Scientist: The target is alpha-hemoglobin-stabilizing protein: MALLPTNKDLISMGLKEFNVLLNQQVFSDPLLSQEAMQTVLDDWVNLYVNYYRQQMTGEQQELDKALEELRLELNGLAKPFLNKYSVFLKSREHPDHQLPSS

The starting design is a 69-residue minibinder: SPRERAETFAELIGERLARRREAIVREAFAETPDPEEARRYAERKIRLYNRAFLAIAGPQLRRLEREAQ

Predicted complex (target, then binder):
Amino acid sequence: MALLPTNKDLISMGLKEFNVLLNQQVFSDPLLSQEAMQTVLDDWVNLYVNYYRQQMTGEQQELDKALEELRLELNGLAKPFLNKYSVFLKSREHPDHQLPSS
Amino acid sequence: SPRERAETFAELIGERLARRREAIVREAFAETPDPEEARRYAERKIRLYNRAFLAIAGPQLRRLEREAQ
Repeated sequence: MALLPTNKDLISMGLKEFNVLLNQQVFSDPLLSQEAMQTVLDDWVNLYVNYYRQQMTGEQQELDKALEELRLELNGLAKPFLNKYSVFLKSREHPDHQLPSS
Repeated sequence: SPRERAETFAELIGERLARRREAIVREAFAETPDPEEARRYAERKIRLYNRAFLAIAGPQLRRLEREAQ
């Protein structure tokens, strides 16, 4: 029985978990600027990278490469989320809540 | 172990929140001349940051804690 995930398995797990968590977010209070939300996401990516670093194995060059891949992919998931937040912020700047013209 | 992973994740959350709090305070006092206004501004930004960060990190921590039970 395989009891320990490979570094590639850990990257896949981290991406899946992050994506699920991001998709569960509901925007209701537009109190953070886009820049502040970017800071939140950057900090969370750093937290995830540090968390998974403690579980990864291998030589330093292999670890550095795996962690760089994880960071790159997590940022790739965060970018669409930040774009969605930006659209949400713009909707609050223009308080016309009627259906948009077709 | 599952318990150790949950404890590690919680520690990392705490460290990140503390570090960001320090940065927010430093910025507020650098940009706002009146110390009373700087403090109130920093406290507001810290609350908003913590709410947003924990909205994302909290559910993950709770999941890890459930797996440890």

What does the site look like?

Colleague: Two binder helices lie against a mostly helical surface. From helix 1, Phe9 and Leu12 cover target Leu47 and Tyr51, while Arg16 and Arg20 form salt bridges with target Asp43. Helix 2 runs past target Leu31, Val40, Trp44 and Glu17. All structures and outcomes here are computed, not measured.

Scientist: Each round alters the best design so far, the template. How does p.Arg20Tyr in helix 1 fare?

Colleague: It ranks far lower. Arg20 rests against target Thr39 and pairs with Asp43, whereas the variant cannot be placed reliably on the target. Losing the positive charge is a plausible cause.

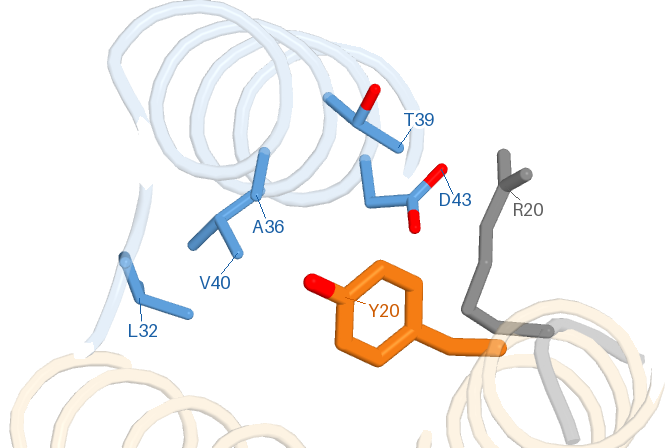
p.Arg20Tyr, with the old side chain gray, the new one orange, and target residues including Thr39 and Asp43 blue. Here and below, any dashes link polar atoms that lie close in one sampled model; the description keeps to bonds found in a majority of the models.

Scientist: What about p.Arg51Asn in helix 2?

Colleague: That ranks lower. Arginine only grazes target Asp29, asparagine finds no lasting partner, and binder Leu48 slips from target Leu31 to Pro30. The shorter side chain may lack the necessary reach.

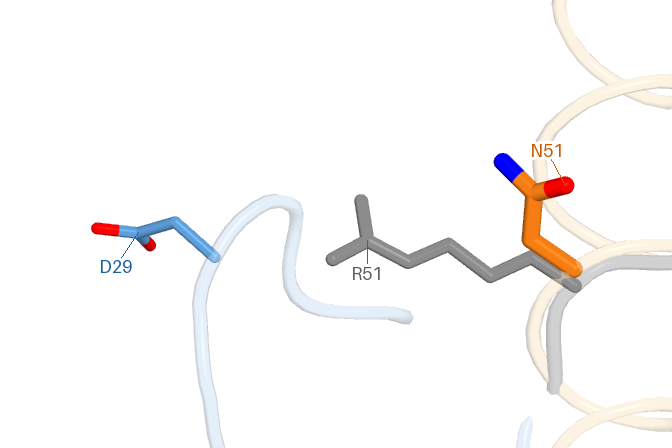
p.Arg51Asn beside target Asp29.

Scientist: And p.Arg16Ile in helix 1?

Colleague: It ranks higher and becomes the template. The salt bridge to target Asp43 goes, but isoleucine still touches that residue and adds Leu47. Extra nonpolar contact seems to outweigh both the lost charge pair and the loss of helix 2 contacts with target Gln25 and Leu21.

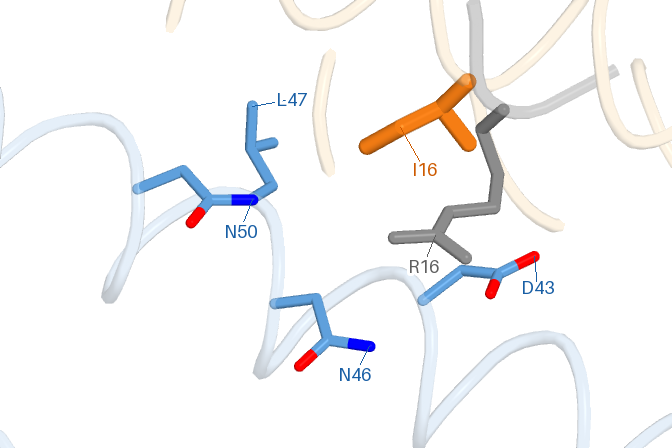
p.Arg16Ile with target Asp43, Asn46, Leu47 and Asn50.

Scientist: How does p.Ile56Leu in helix 2 compare?

Colleague: This variant ranks higher and is carried forward. In the template, isoleucine meets only target Trp44, while leucine also reaches Leu15, Phe18 and Leu41. The side chains are the same size, so branching farther from the backbone probably suits this hydrophobic pocket.

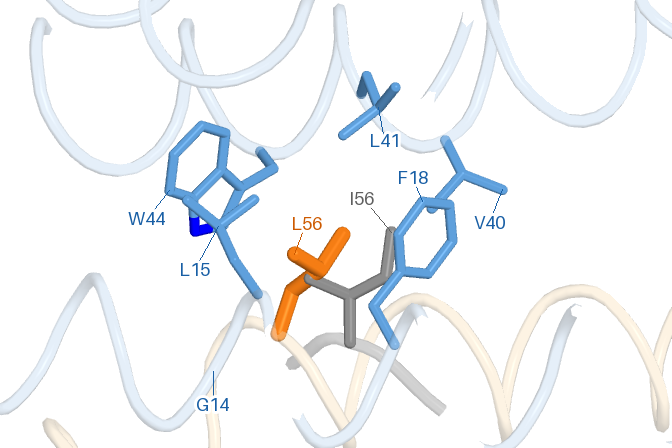
p.Ile56Leu among target Leu15, Phe18, Leu41 and Trp44.

Scientist: What happens with p.Ile16Val?

Colleague: Valine ranks lower, so Ile16 stays. One carbon smaller, it keeps target Asp43 but loses Leu47, supporting the idea that reaching Leu47 is what makes isoleucine useful.

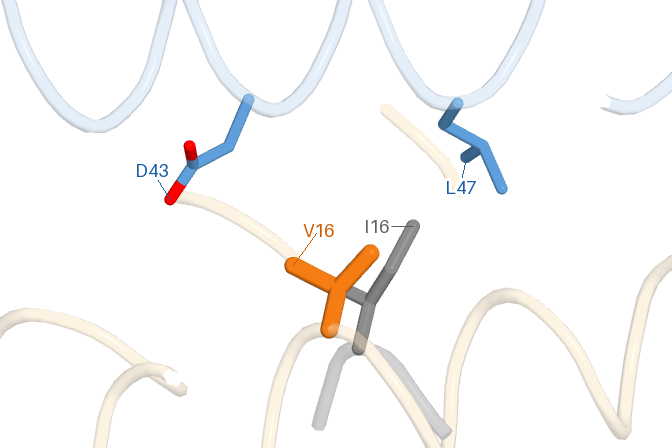
p.Ile16Val beside target Asp43 and Leu47.

Scientist: Where does p.Arg51Ile land?

Colleague: Lower than the template. Arg51 now lies against target Leu21; isoleucine meets target Phe27 instead, as does binder Ala52. The new contacts do not explain the drop, though both replacements tried here are shorter than arginine and uncharged.

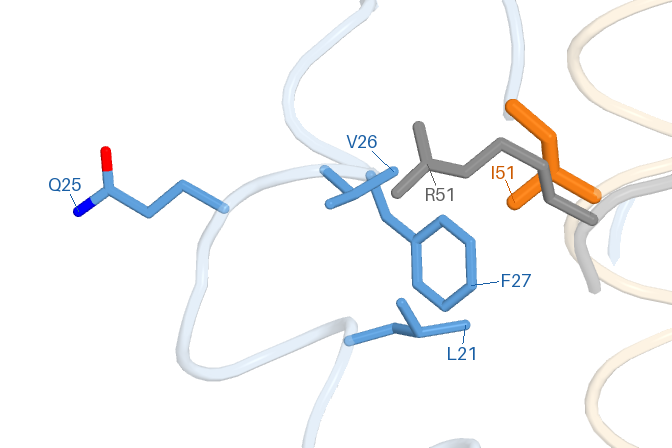
p.Arg51Ile with target Leu21, Gln25, Val26 and Phe27.

Scientist: What does p.Leu48Glu in helix 2 do?

Colleague: The design ranks much lower. Leucine nestles against Leu31 and Leu32 in a target loop, which glutamate hardly reaches. The binder shifts, and its Leu56 loses target Phe18. A charged group is probably a poor match for this greasy patch.

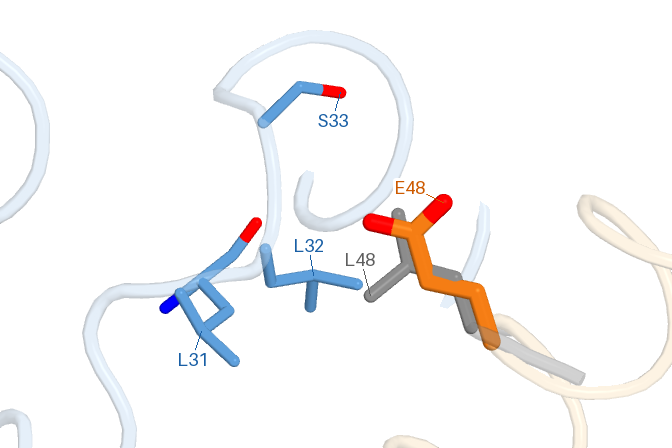
p.Leu48Glu near target Leu31, Leu32 and Ser33, with the old binder laid onto the new pose.

Scientist: And p.Ala52Leu, a turn along that helix?

Colleague: It ranks higher and joins the template. Alanine touches target Phe18 and Val40; leucine keeps both and adds Leu21, Val26 and Met37, apparently filling hydrophobic space that a methyl group leaves open. Binder Arg51 also gains a hydrogen bond to target Gln25.

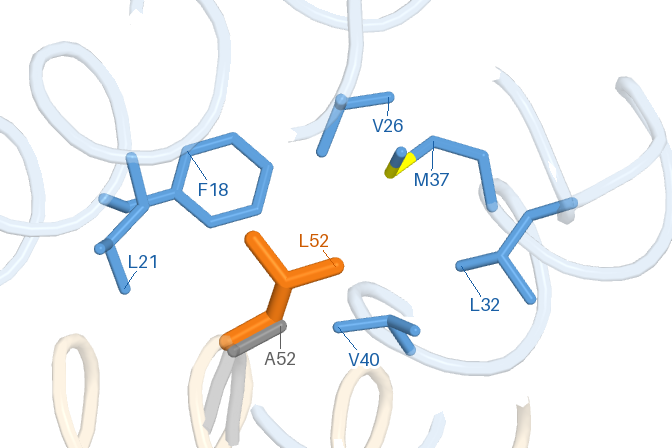
p.Ala52Leu among target Phe18, Leu21, Val26, Met37 and Val40.

Scientist: How about p.Arg44Trp in helix 2?

Colleague: Tryptophan ranks far lower. Arg44 forms a salt bridge with target Asp29 and leans on Leu31, but tryptophan holds no consistent contact, and the binder moves. Arginine may help fix the helix against this loop.

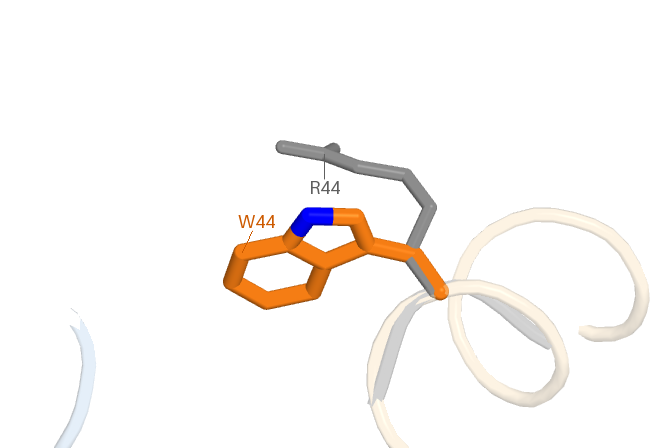
p.Arg44Trp, with the old binder laid onto the new pose and no target residue close enough to draw.

Scientist: What comes of p.Gln60Leu, late in helix 2?

Colleague: The rank is about the same, so the template stands. Glutamine hydrogen-bonds to target Tyr48. Leucine gives up that bond but touches both Tyr48 and Tyr51 of the target, perhaps an even trade.

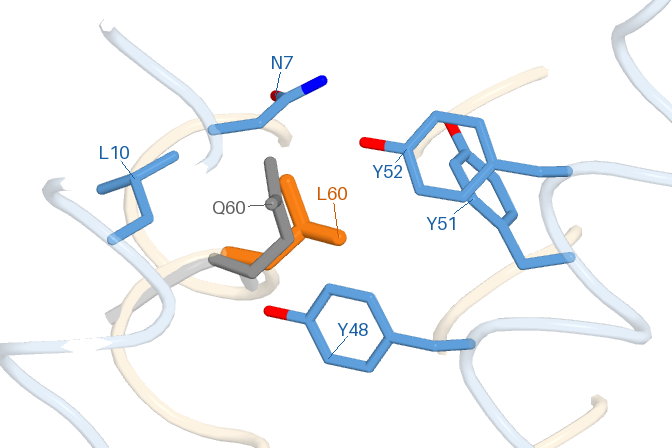
p.Gln60Leu with target Leu10, Tyr48 and Tyr51.

Scientist: And p.Ala55Ser in the same helix?

Colleague: It comes out roughly level, and alanine stays. Either small side chain sits against target Glu17, and the added hydroxyl finds no hydrogen bond with the target.

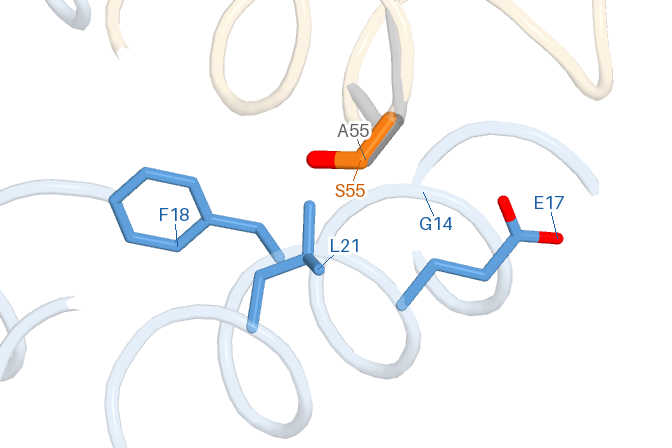
p.Ala55Ser near target Gly14, Glu17, Phe18 and Leu21.

Scientist: How does p.Gln60Ser fare?

Colleague: It essentially ties with the template and is not kept. Serine preserves the contact and hydrogen bond with target Tyr48. Together with the leucine result, this suggests a tolerant position.

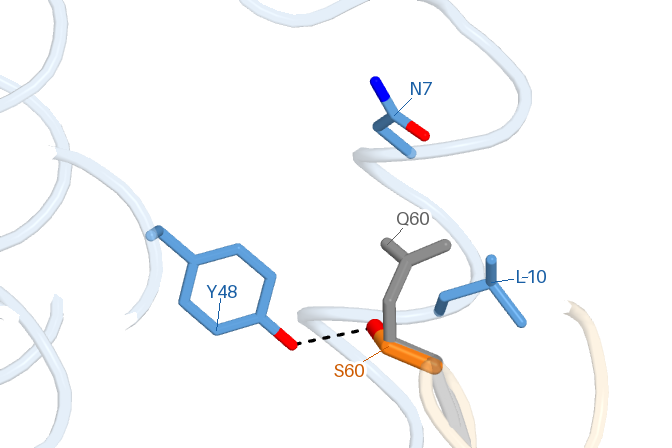
p.Gln60Ser with target Asn7, Leu10 and Tyr48.

Scientist: What about p.Arg5Ile, early in helix 1?

Colleague: That ranks far lower. Arg5 lies against target Gln55, and the variant has no dependable predicted placement. So modest a contact does not explain so large a fall.

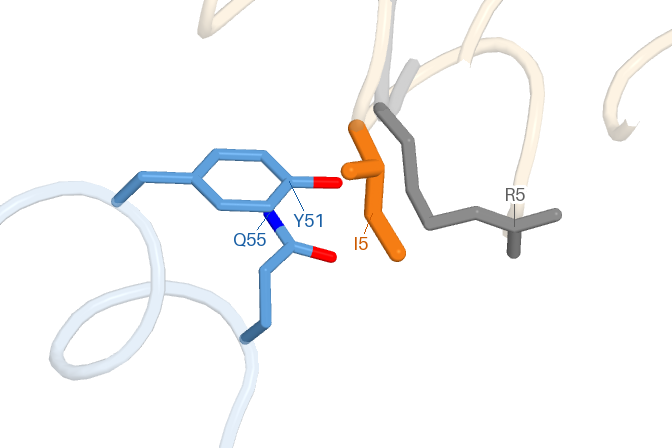
p.Arg5Ile near target Tyr51 and Gln55, with the variant laid onto the earlier design's pose.

Scientist: Where does p.Lys45Leu in helix 2 rank?

Colleague: About even, so lysine remains. Both residues touch target Leu31, suggesting that lysine's hydrocarbon stem supplies what this contact needs. Elsewhere, binder Thr8 gains target Gln54, while binder Leu52 loses target Met37.

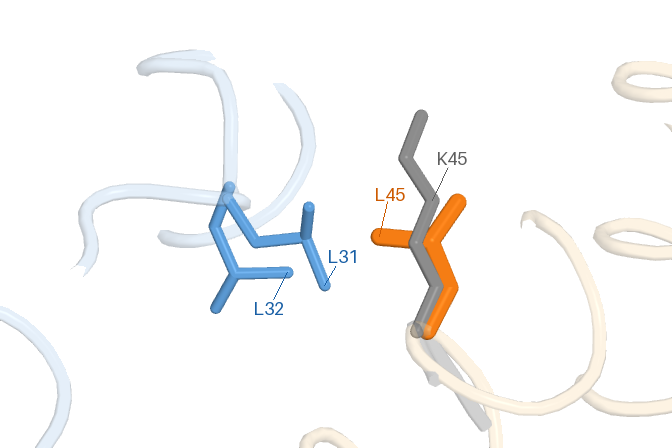
p.Lys45Leu beside target Leu31 and Leu32.

Scientist: And p.Arg44Tyr?

Colleague: Tyrosine ranks lower. It keeps target Leu31 and replaces the Asp29 salt bridge with a hydrogen bond, while nearby binder residues lose contacts with target Gln25 and Val26. With both aromatic substitutions falling behind, a positive charge seems preferred here.

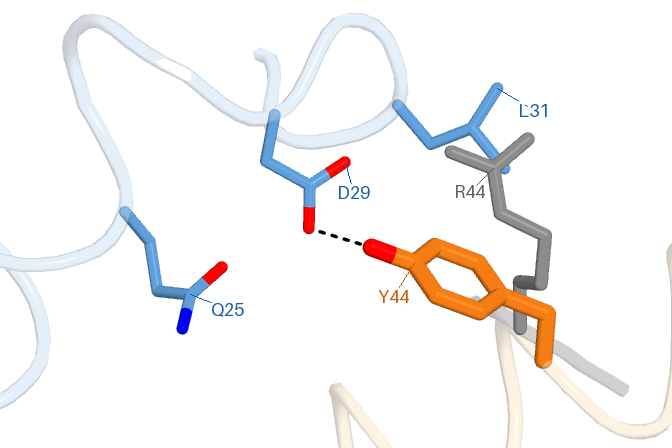
p.Arg44Tyr with target Gln25, Asp29 and Leu31.

Scientist: What does p.Pro59His in helix 2 do?

Colleague: It ranks much lower. Proline fits against target Leu10, Met13 and Gly14, whereas histidine merely brushes Gln24. Binder Arg62 also loses its salt bridge to target Glu17. The compact proline ring probably allows a close approach that histidine cannot.

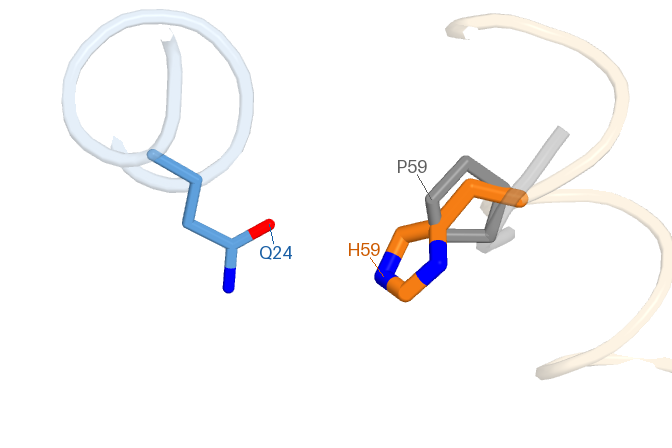
p.Pro59His near target Gln24, with the old binder laid onto the new pose.

Scientist: How does p.Tyr49Asp in helix 2 compare?

Colleague: Aspartate ranks far lower. Tyrosine covers target Val40 and hydrogen-bonds to Asp43; aspartate only skims Leu32 and Val40. It removes the ring and may be repelled by target Asp43. New contacts from binder Arg20 to target Thr39 and Val40 evidently do not compensate.

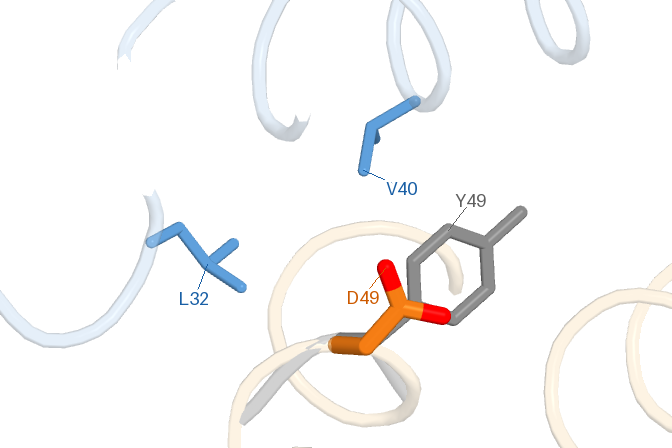
p.Tyr49Asp near target Leu32 and Val40, with the old binder laid onto the new pose.

Scientist: Which design ranks highest overall?

Colleague: The one carrying p.Arg16Ile + p.Ala52Leu + p.Ile56Leu, which ranks far higher than the start and has a confidently predicted interface. Its sequence is: SPRERAETFAELIGEILARRREAIVREAFAETPDPEEARRYAERKIRLYNRLFLALAGPQLRRLEREAQ

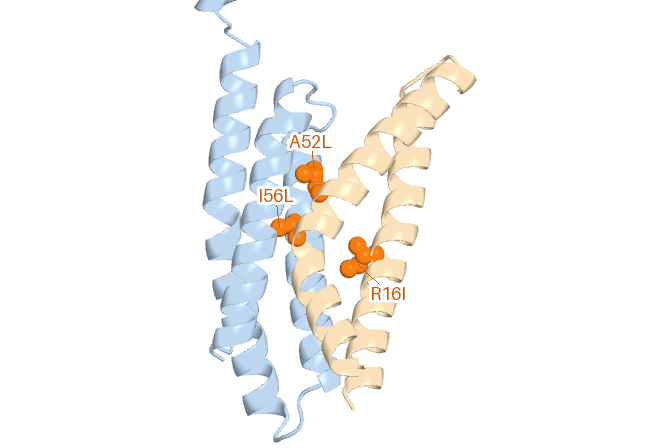
The whole final complex, with the target pale blue, the binder pale orange, and binder Ile16, Leu52 and Leu56 as orange spheres.

Scientist: So what does this target want from a binder?

Colleague: The predictions favor a well-filled hydrophobic center. That means leucines at binder positions 52 and 56 around target Phe18, leucine at 48 against target Leu31 and Leu32, and isoleucine at 16, long enough to join binder Phe9, Leu12 and Phe53 on target Leu47.

Around that center, they favor binder Arg20 and Tyr49 facing target Asp43, binder Arg44 facing target Asp29, a compact proline at 59, and keeping the arginines at 5 and 51. Binder positions 45, 55 and 60 tolerate the substitutions tried. The predictions disfavor acidic residues at 48 and 49, aromatic rings in place of the salt-bridging arginines at 20 and 44, histidine at 59, and side chains too short to reach their nonpolar partners.